User: How can a nanobody grip a mostly helical surface where exposed hydrophobic side chains lie among charged ones? It has to cover the greasy parts without stranding polar groups away from water. The target is the FAD assembly factor SdhE from an unclassified Sandarakinorhabdus.

Target: MSHDHRLRRLNFRAWHRGTKEADLLIGGFATRYAAGWNDAELRWFEAILDEQDVDVMGWAFGTIAVPPAFQGPLMDDLKKLDYVAVAMR

Starting nanobody: QVQLVESGGGLVQAGGSLRLSCTASGRTSGIYIMAWFRQAPGKERDRVSAIDINSGSTWYHDSVKGRFTISRDNAKNTVYLQMNSLKPEDTAVYYCAAFVFPGGSILHFELYWGQGTQVTVSS

Folding the sequences together gives this model.
């Protein structure tokens, strides 16, 4: 599977969470950042997509403590919410 | 449904301080999180700080930790951002934001923005 095909699958998963708000947050994050990710970063995000959206959004907003397994630079990016402003314009 | 009005921006020398205010009006009972975002020229709007209105828990972007303090006055529906030790890199339009969870679920949120207030930090 090509890197590009993997990104398209990942982006599809990110944008189809089941609520408008989860789509915009999780999908918007992928749209903003995923093109520059290496293989380890893609695996990190694929693991995020397997989590419950209520948990992922709680981590992004800072209302729920981030598990150590998900801490790192990409979680820092998720918390910036710089993609929410663009996605909701 | 929710209106946000910011104040307190301006021009300040590096090392100086400013205090931003944001007052919410309208249907404020559904507000769970208030936040400050900033947008520097050529950049996206980044979340700088946030406060959970009910618990008082706070969040800070690493670039402002130890320099900025968010606080609330729930009786006035107002949040404040005390900005100390300002750097030229802090120059941006600062936006107040309110996250409303109408059904009490984080999965269904509404986002409201203020008009923004300019902060300029000269060297």
């Amino acid at each position: 599977m090509s890197h590009d095909h993997r990104l398209r699958r990942l982006n599809f998963r990110a944008w189809h969470r089941g609520t408008k708000e989860a789509d915009l947050l999780i999908g918007g994050f992928a749209t903003r950042y995923a093109a520059g990710w290496n293989d380890a970063e893609l695996r990190w995000f694929e693991a995020i997509l397997d989590e419950q959206d209520v948990d992922v959004m709680g981590w992004a907003f800072g209302t729920i403590a981030v598990p150590p397994a998900f801490q790192g630079p990409l979680m820092d990016d998720l918390k910036k919410l710089d993609y929410v402003a663009v996605a909701m314009r | 449904q929710v209106q946000l009005v910011e104040s307190g921006g301006g021009l300040v020398q590096a090392g100086g301080s400013l205090r931003l205010s944001c007052t919410a009006s309208g249907r404020t009972s559904g507000i769970y999180i208030m936040a400050w975002f900033r947008q520097a020229p050529g950049k996206e709007r980044d979340r700088v700080s946030a406060i959970d209105i009910n618990s008082g828990s706070t969040w800070y972007h690493d670039s402002v930790k130890g320099r900025f303090t968010i606080s609330r006055d729930n009786a006035k529906n107002t949040v404040y951002l005390q900005m100390n030790s300002l750097k030229p890199e802090d120059t941006a339009v600062y936006y107040c934001a309110a996250f409303v969870f109408p059904g009490g679920s984080i999965l269904h949120f509404e986002l409201y923005w203020g008009q923004g207030t300019q902060v300029t930090v000269s060297s």

Model: The starting design uses its CDR loops together with part of its framework. All structures and binding changes here are computed, with no measurement to confirm them. Numbering is sequential along each chain, not an antibody scheme. Each trial substitutes binder residues in the baseline, the best design so far.

User: Binder Phe109 in CDR3 lies against target Glu21, Met57, Phe61 and Met88, with a backbone hydrogen bond to Glu21. Does Phe109→Met improve recognition?

Model: No, predicted recognition worsens greatly. No reliable binding arrangement emerges. Methionine is hydrophobic too, but its flexible chain probably cannot replace a broad, rigid ring.

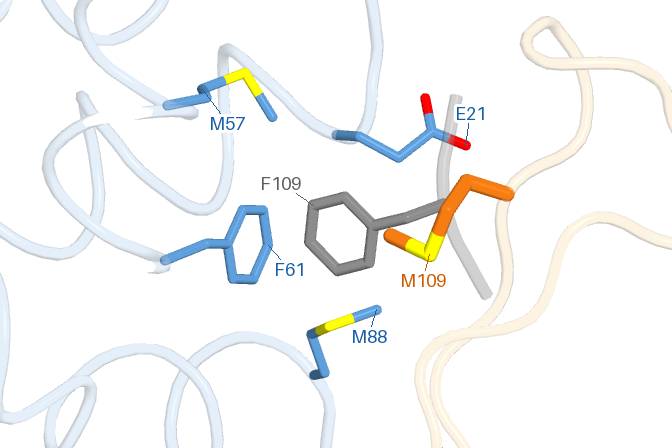
Phe109→Met overlaid on the baseline pose, with the old side chain gray, the new one orange, and target Glu21, Met57, Phe61 and Met88 blue. In every panel, a dashed line is a polar contact in that particular model; the text counts only contacts that most of the models share.

User: Binder Ile33 in CDR1 touches target Phe61 and Thr63. Is binding worse or better with Ile33→Val?

Model: Neither; predicted binding is about unchanged, so isoleucine stays. Valine only grazes target Thr63, suggesting that a smaller nonpolar side chain is tolerable here.

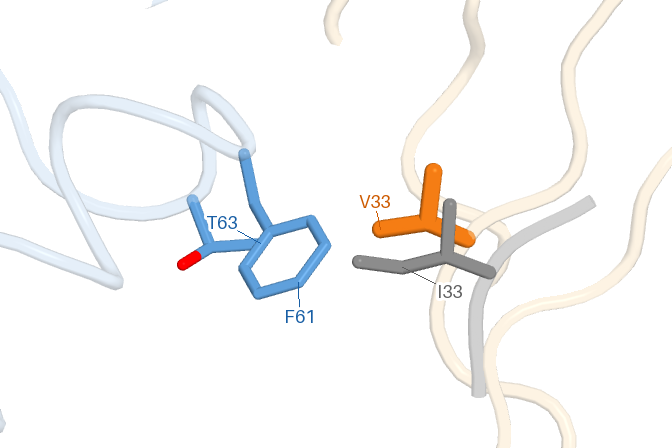
Ile33→Val beside target Phe61 and Thr63.

User: Ile33→Ser/Leu107→Phe also alters CDR3, where Leu107 touches target Asp53 and Val54 and makes a backbone hydrogen bond to target Thr19. What is the consequence?

Model: Decline, predicted to be large. The complex is too uncertain to show new contacts. Either polarity at binder position 33 or bulk at 107 could be responsible.

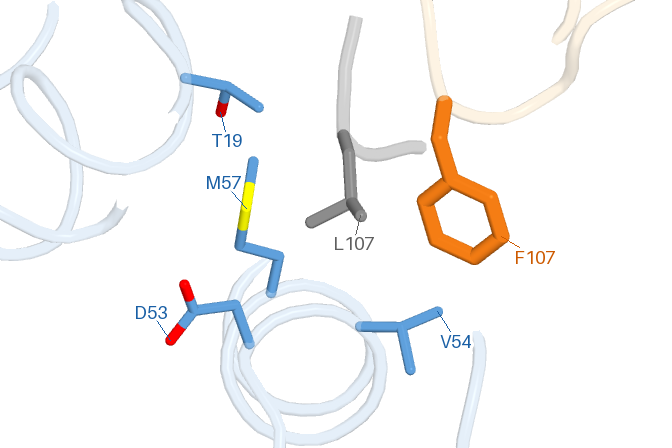
Leu107→Phe overlaid on the baseline pose near target Thr19, Asp53, Val54 and Met57.

User: Binder Thr28 in CDR1 has no steady target contact. Does Thr28→Leu improve recognition?

Model: No, predicted recognition is essentially unaffected, and threonine stays. Leucine finds no lasting partner either, probably because it lies too far from the target.

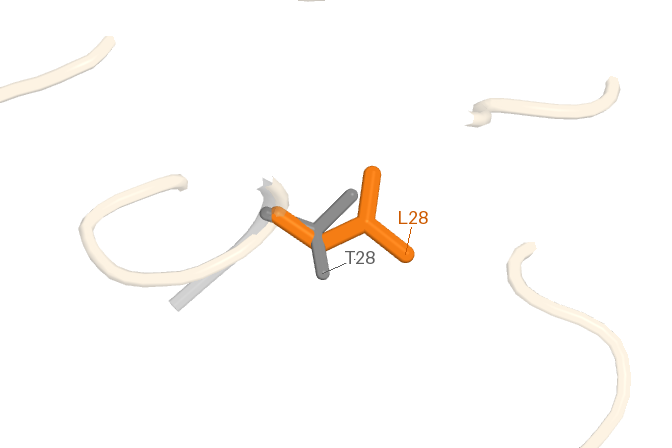
Thr28→Leu, with no target residue close enough to draw.

User: Binder Phe99 in CDR3 joins Ile33 against target Phe61. Is binding worse or better with Ile33→Thr/Phe99→Tyr?

Model: Much worse in the prediction, with no dependable placement of the nanobody. Both substitutions bring hydroxyls toward a hydrophobic contact, where shedding water may be costly, but their effects cannot be separated.

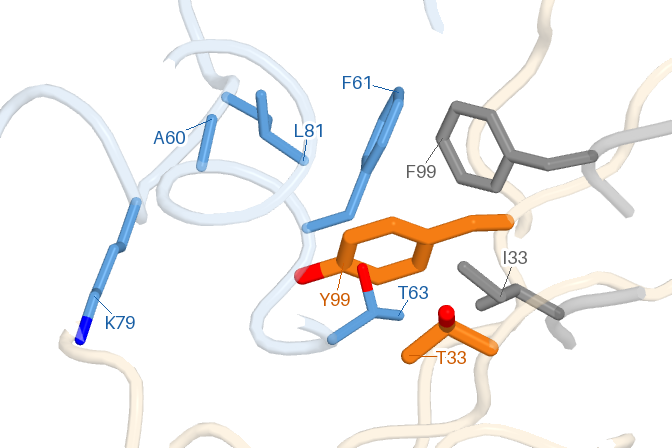
Ile33→Thr/Phe99→Tyr near target Ala60, Phe61, Thr63, Lys79 and Leu81.

User: Binder Ser57 in CDR2 has no steady contact, while Ile106 in CDR3 rests on target Val54, Met57 and Phe61. How would you sum up Ser57→Arg/Ile106→Pro?

Model: Improvement, predicted to be large, and this becomes the baseline. Proline keeps isoleucine's partners, while arginine brushes the target loop from Gly62 to Ala65. Binder Phe37 gains contact with target Ala85, and binder Ile33 leaves target Phe61. Proline restricts the backbone and may hold CDR3 in a binding shape, though this pair alone cannot assign the credit.

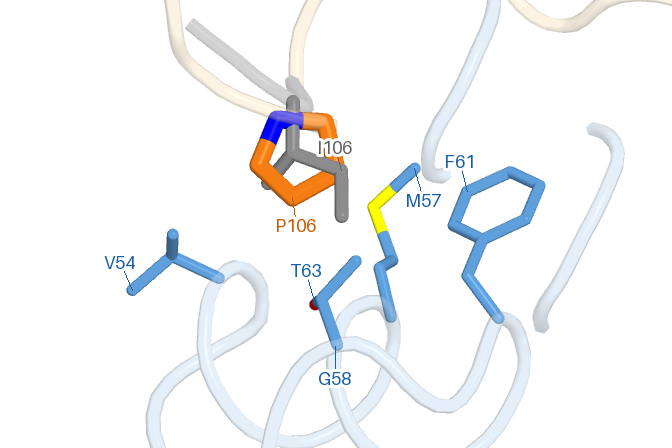
Ile106→Pro among target Val54, Met57, Gly58, Phe61 and Thr63.

User: Binder Tyr32 in CDR1 lacks a consistent target contact. Does Tyr32→Arg improve recognition?

Model: Yes, predicted recognition improves, and arginine joins the baseline. It settles against target Thr63, as does binder Phe101, and binder Asp46 is no longer close to the like-charged target Asp82. These changes may outweigh lost packing between binder Arg47 and target Phe61, and between binder Phe99 and target Leu81.

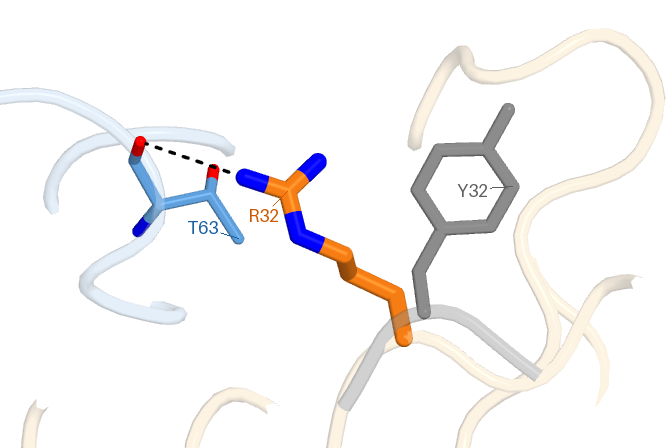
Tyr32→Arg beside target Thr63.

User: Binder Ile33 now touches target Thr63, and binder Leu107 still meets target Thr19, Asp53 and Val54. Is binding worse or better with Ile33→Leu/Leu107→Thr?

Model: Better, as modelled, and both are carried forward. Leu33 switches to target Phe61, while Thr107 keeps the old contacts and adds target Met57. A closer fit to this hydrophobic patch may explain the gain, with either substitution contributing. It comes although binder Asp46 again nears target Asp82 and binder His108 loses a hydrogen bond to target Glu21.

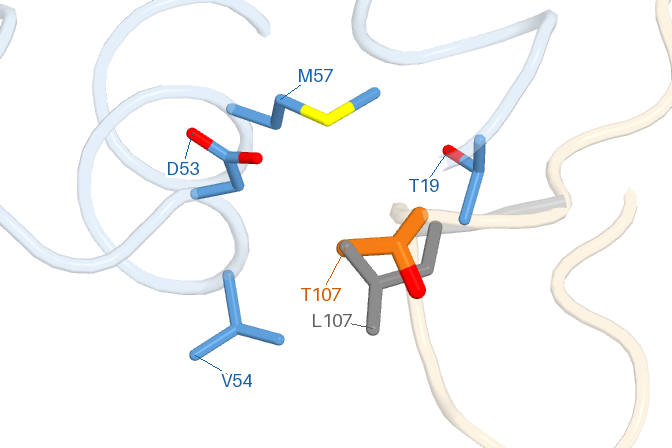
Leu107→Thr near target Thr19, Asp53, Val54 and Met57.

User: Binder Phe99 rests on target Phe61, and Ser105 in CDR3 grazes target Val54. What is the verdict on Phe99→Tyr/Ser105→Ala?

Model: Decline, and a steep one by prediction. Both positions keep their partners. Binder His108 trades packing on target Thr19 for a hydrogen bond to target Glu21, and binder Arg45 leaves target Ala85. Tyr99 has now appeared in two losing pairs, which casts suspicion on its hydroxyl without isolating it.

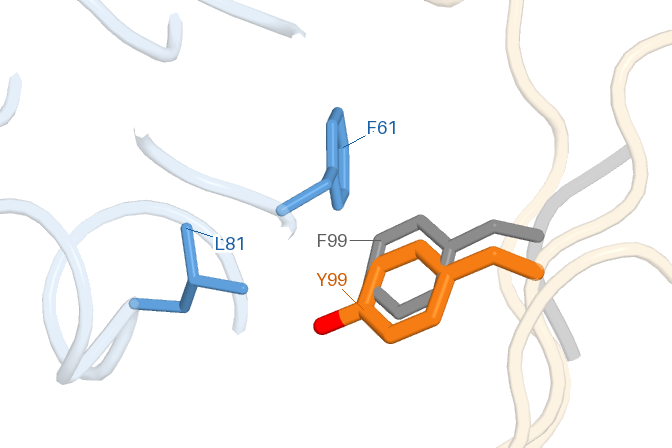
Phe99→Tyr beside target Phe61 and Leu81.

User: Binder Thr107 meets target Thr19, Asp53, Val54 and Met57, and binder His108 also touches Thr19. Does Thr107→Trp/His108→Tyr improve recognition?

Model: No, computed recognition worsens sharply. Trp107 touches only target Thr19 and Val54, without the backbone hydrogen bond. Tyr108 shifts to target Glu21, and binder Phe101 loses target Thr63. The larger rings may keep the loop from seating closely.

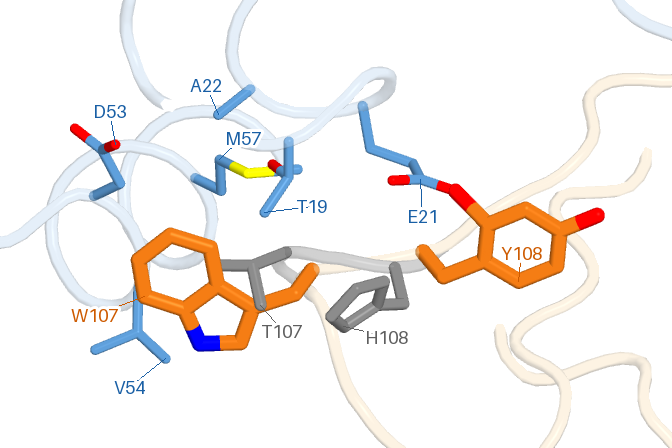
Thr107→Trp/His108→Tyr near target Thr19, Glu21, Asp53, Val54 and Met57.

User: Binder Leu111 in CDR3 touches target Met88, while binder Ser105 skims target Val54. Is binding worse or better with Ser105→Tyr/Leu111→Phe?

Model: Far worse by prediction, and no convincing complex forms. Either aromatic ring might crowd the interface or reshape CDR3.

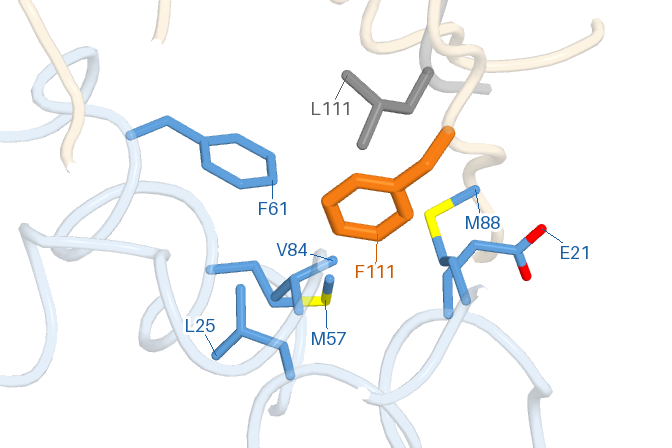
Leu111→Phe near target Glu21, Leu25, Met57, Phe61, Val84 and Met88.

User: Binder Asp52 in CDR2 only brushes target Thr63, much as binder Ser105 does target Val54. Can you describe Asp52→Lys/Ser105→Lys?

Model: Decline, expected to be severe. The nanobody has no clear placement, and the faint original contacts do not explain why. Long, positively charged side chains may disturb the loops.

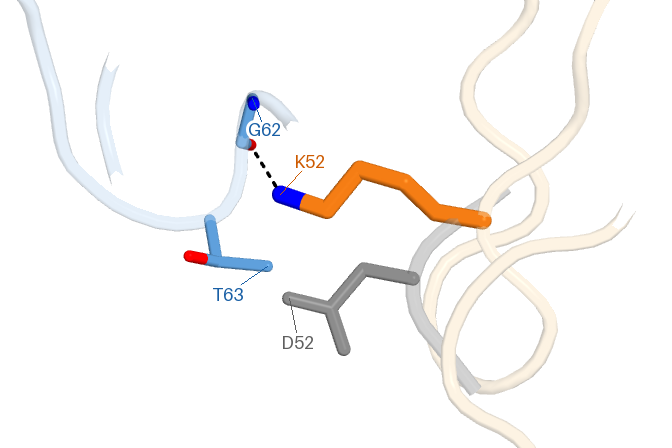
Asp52→Lys beside target Gly62 and Thr63.

User: Binder His108 touches target Thr19, and binder Phe109 spans target Glu21, Met57, Phe61 and Met88. Does His108→Ile/Phe109→Gly improve recognition?

Model: No, predicted recognition is far poorer, with no trustworthy interface to inspect. Glycine removes the ring and loosens the backbone, a plausible cause given the methionine result, although Ile108 may contribute.

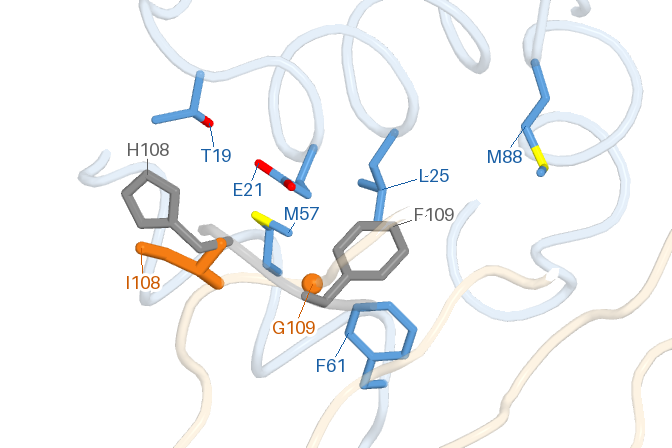
His108→Ile/Phe109→Gly near target Thr19, Glu21, Leu25, Met57, Phe61 and Met88.

User: Binder Arg32 lies against target Thr63, and binder Leu33 against target Phe61. Is binding worse or better with Arg32→Tyr/Leu33→Asn?

Model: Much worse, as computed, and the binding geometry is unresolved. The pair undoes an earlier gain and puts a polar amide at a hydrophobic contact, so both changes may hurt.

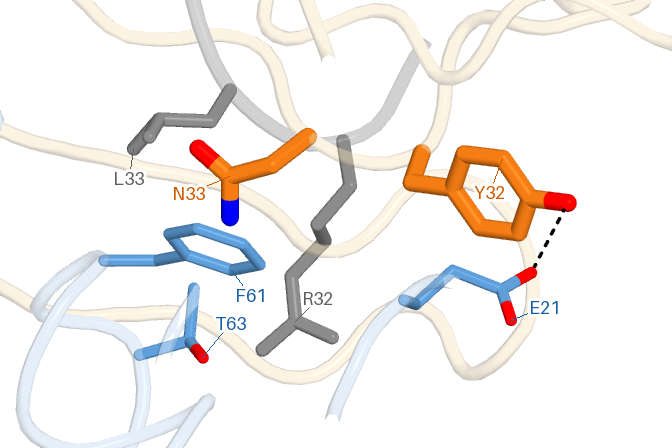
Arg32→Tyr/Leu33→Asn near target Glu21, Phe61 and Thr63.

User: Leu33→Ser alone changes that same neighbor of target Phe61. What is the consequence, briefly?

Model: A large predicted decline. Serine scarcely reaches target Phe61. Binder Asp52 gains contact with target Thr63, while binder Arg57 leaves target Ala65 to touch Ile64 and hydrogen-bond to the Thr63 backbone. These additions apparently cannot make up for losing a nonpolar side chain at binder position 33.

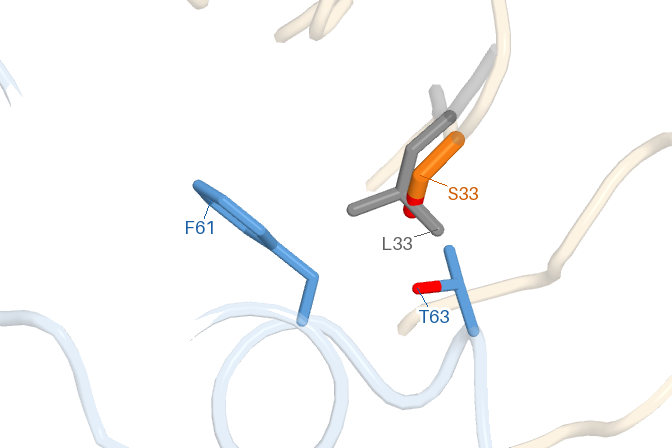
Leu33→Ser beside target Phe61 and Thr63.

User: Binder Asp52 and Ser105 lightly touch target Thr63 and Val54, respectively. Does Asp52→Gln/Ser105→Tyr improve recognition?

Model: No, modelled recognition falls greatly, leaving no reliable arrangement. The original short, polar residues may support loop shape, but neither substitution is isolated.

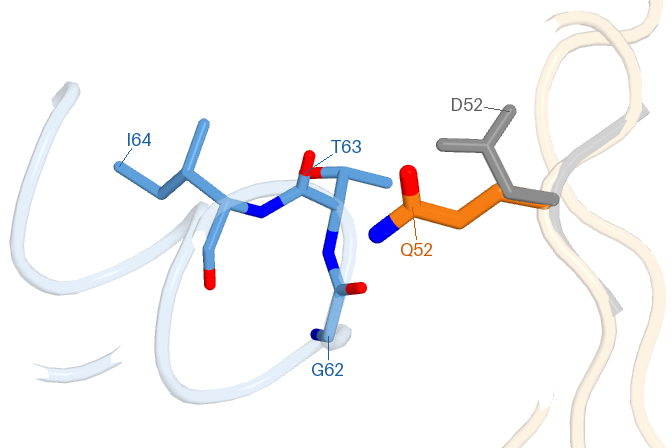
Asp52→Gln overlaid on the baseline pose near target Gly62, Thr63 and Ile64.

User: Binder Arg57 rests on target Ala65. Is binding worse or better with Arg57→Thr?

Model: Neither; expected binding is about the same, and arginine stays. Threonine makes no steady contact, and binder Leu111 loses target Met88. Arginine thus seems dispensable, pointing to binder Pro106 as the likelier source of their joint gain.

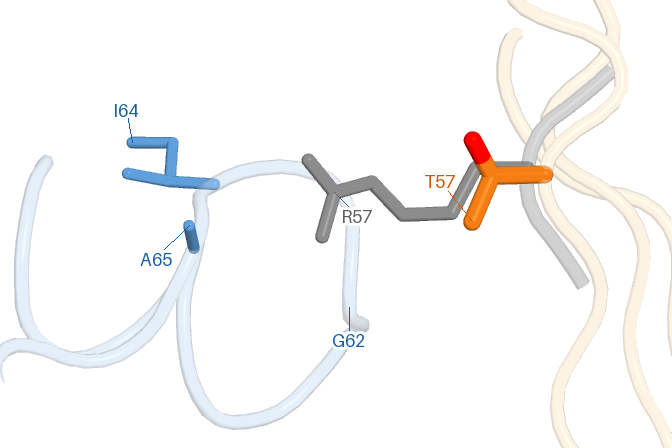
Arg57→Thr near target Gly62, Ile64 and Ala65.

User: Arg57→His/Phe109→Val changes that contact with target Ala65 and the ring lying on target Glu21, Met57, Phe61 and Met88. Which word describes the result?

Model: Decline, predicted to be large, with no well-defined complex. Since binder position 57 tolerates threonine, the likelier cause is that valine is too small to replace the ring.

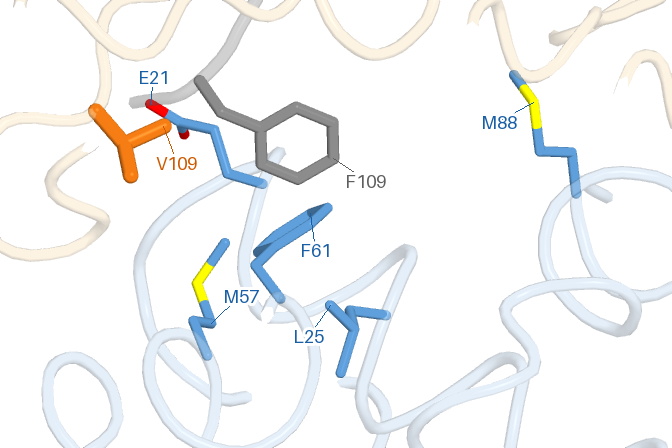
Phe109→Val among target Glu21, Leu25, Met57, Phe61 and Met88.

User: Binder Phe99 touches target Phe61, and binder Thr107 meets target Thr19, Asp53, Val54 and Met57. Does Phe99→Asp/Thr107→Ile improve recognition?

Model: No, predicted recognition worsens greatly, and the new contacts are uncertain. Placing a carboxylate against a hydrophobic surface is probably costly, though Ile107 may share the blame.

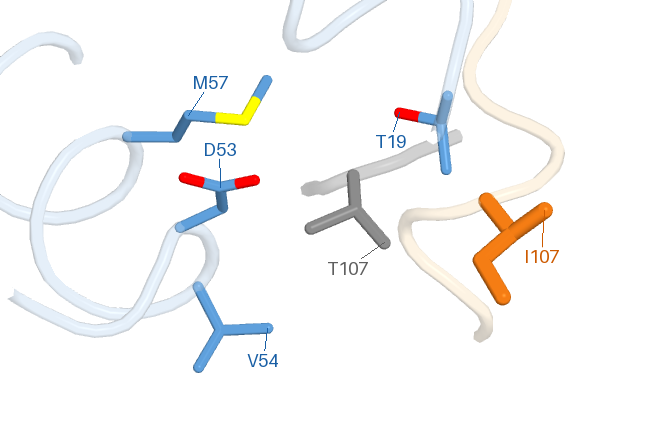
Thr107→Ile overlaid on the baseline pose near target Thr19, Asp53, Val54 and Met57.

User: Which design comes out best overall?

Model: The one carrying Tyr32→Arg/Ile33→Leu/Ser57→Arg/Ile106→Pro/Leu107→Thr. It is predicted to bind far better than the start, and its interface is modelled with confidence.

Final nanobody: QVQLVESGGGLVQAGGSLRLSCTASGRTSGIRLMAWFRQAPGKERDRVSAIDINSGRTWYHDSVKGRFTISRDNAKNTVYLQMNSLKPEDTAVYYCAAFVFPGGSPTHFELYWGQGTQVTVSS

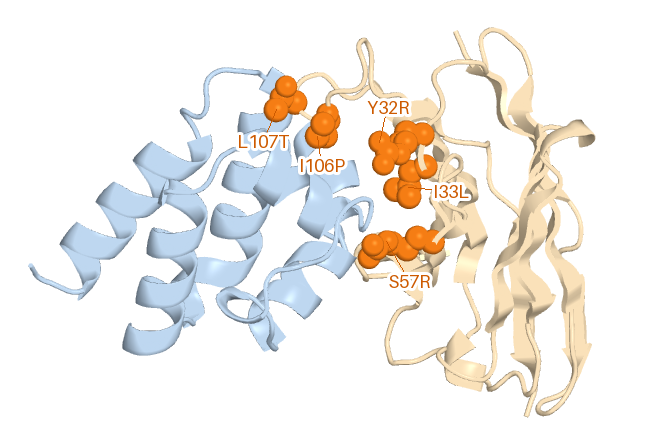
The final complex, with the target pale blue, the binder pale orange and the side chains that differ from the start as orange spheres.

User: What does this target want from a binder?

Model: The predictions favor a hydrophobic cover over target Phe61 and neighboring Met57 and Val54, supplied by binder Leu33, Phe99, Phe101, Pro106 and Phe109. Single substitutions give the clearest support for a broad ring at 109 and a nonpolar side chain at 33. Paired ones suggest phenylalanine at 99, proline at 106 and a compact residue at 107 that preserves the backbone hydrogen bond to target Thr19. At the rim, arginine is favored over tyrosine at binder position 32, beside target Thr63.

The modelled framework contributes too, although no trial varies it. Binder Arg47 hydrogen-bonds to the backbone of target Ala60, Phe61 and Lys79, while binder Phe37 and Trp113 cover target Leu81 and Ala85.

The predictions disfavor polar or charged replacements at binder positions 33 and 99, and loss of the ring at 109. Less certainly, they argue against added bulk at 105, 107, 108 or 111 and against replacing Asp52. The single substitutions at peripheral binder positions 28 and 57 make little predicted difference.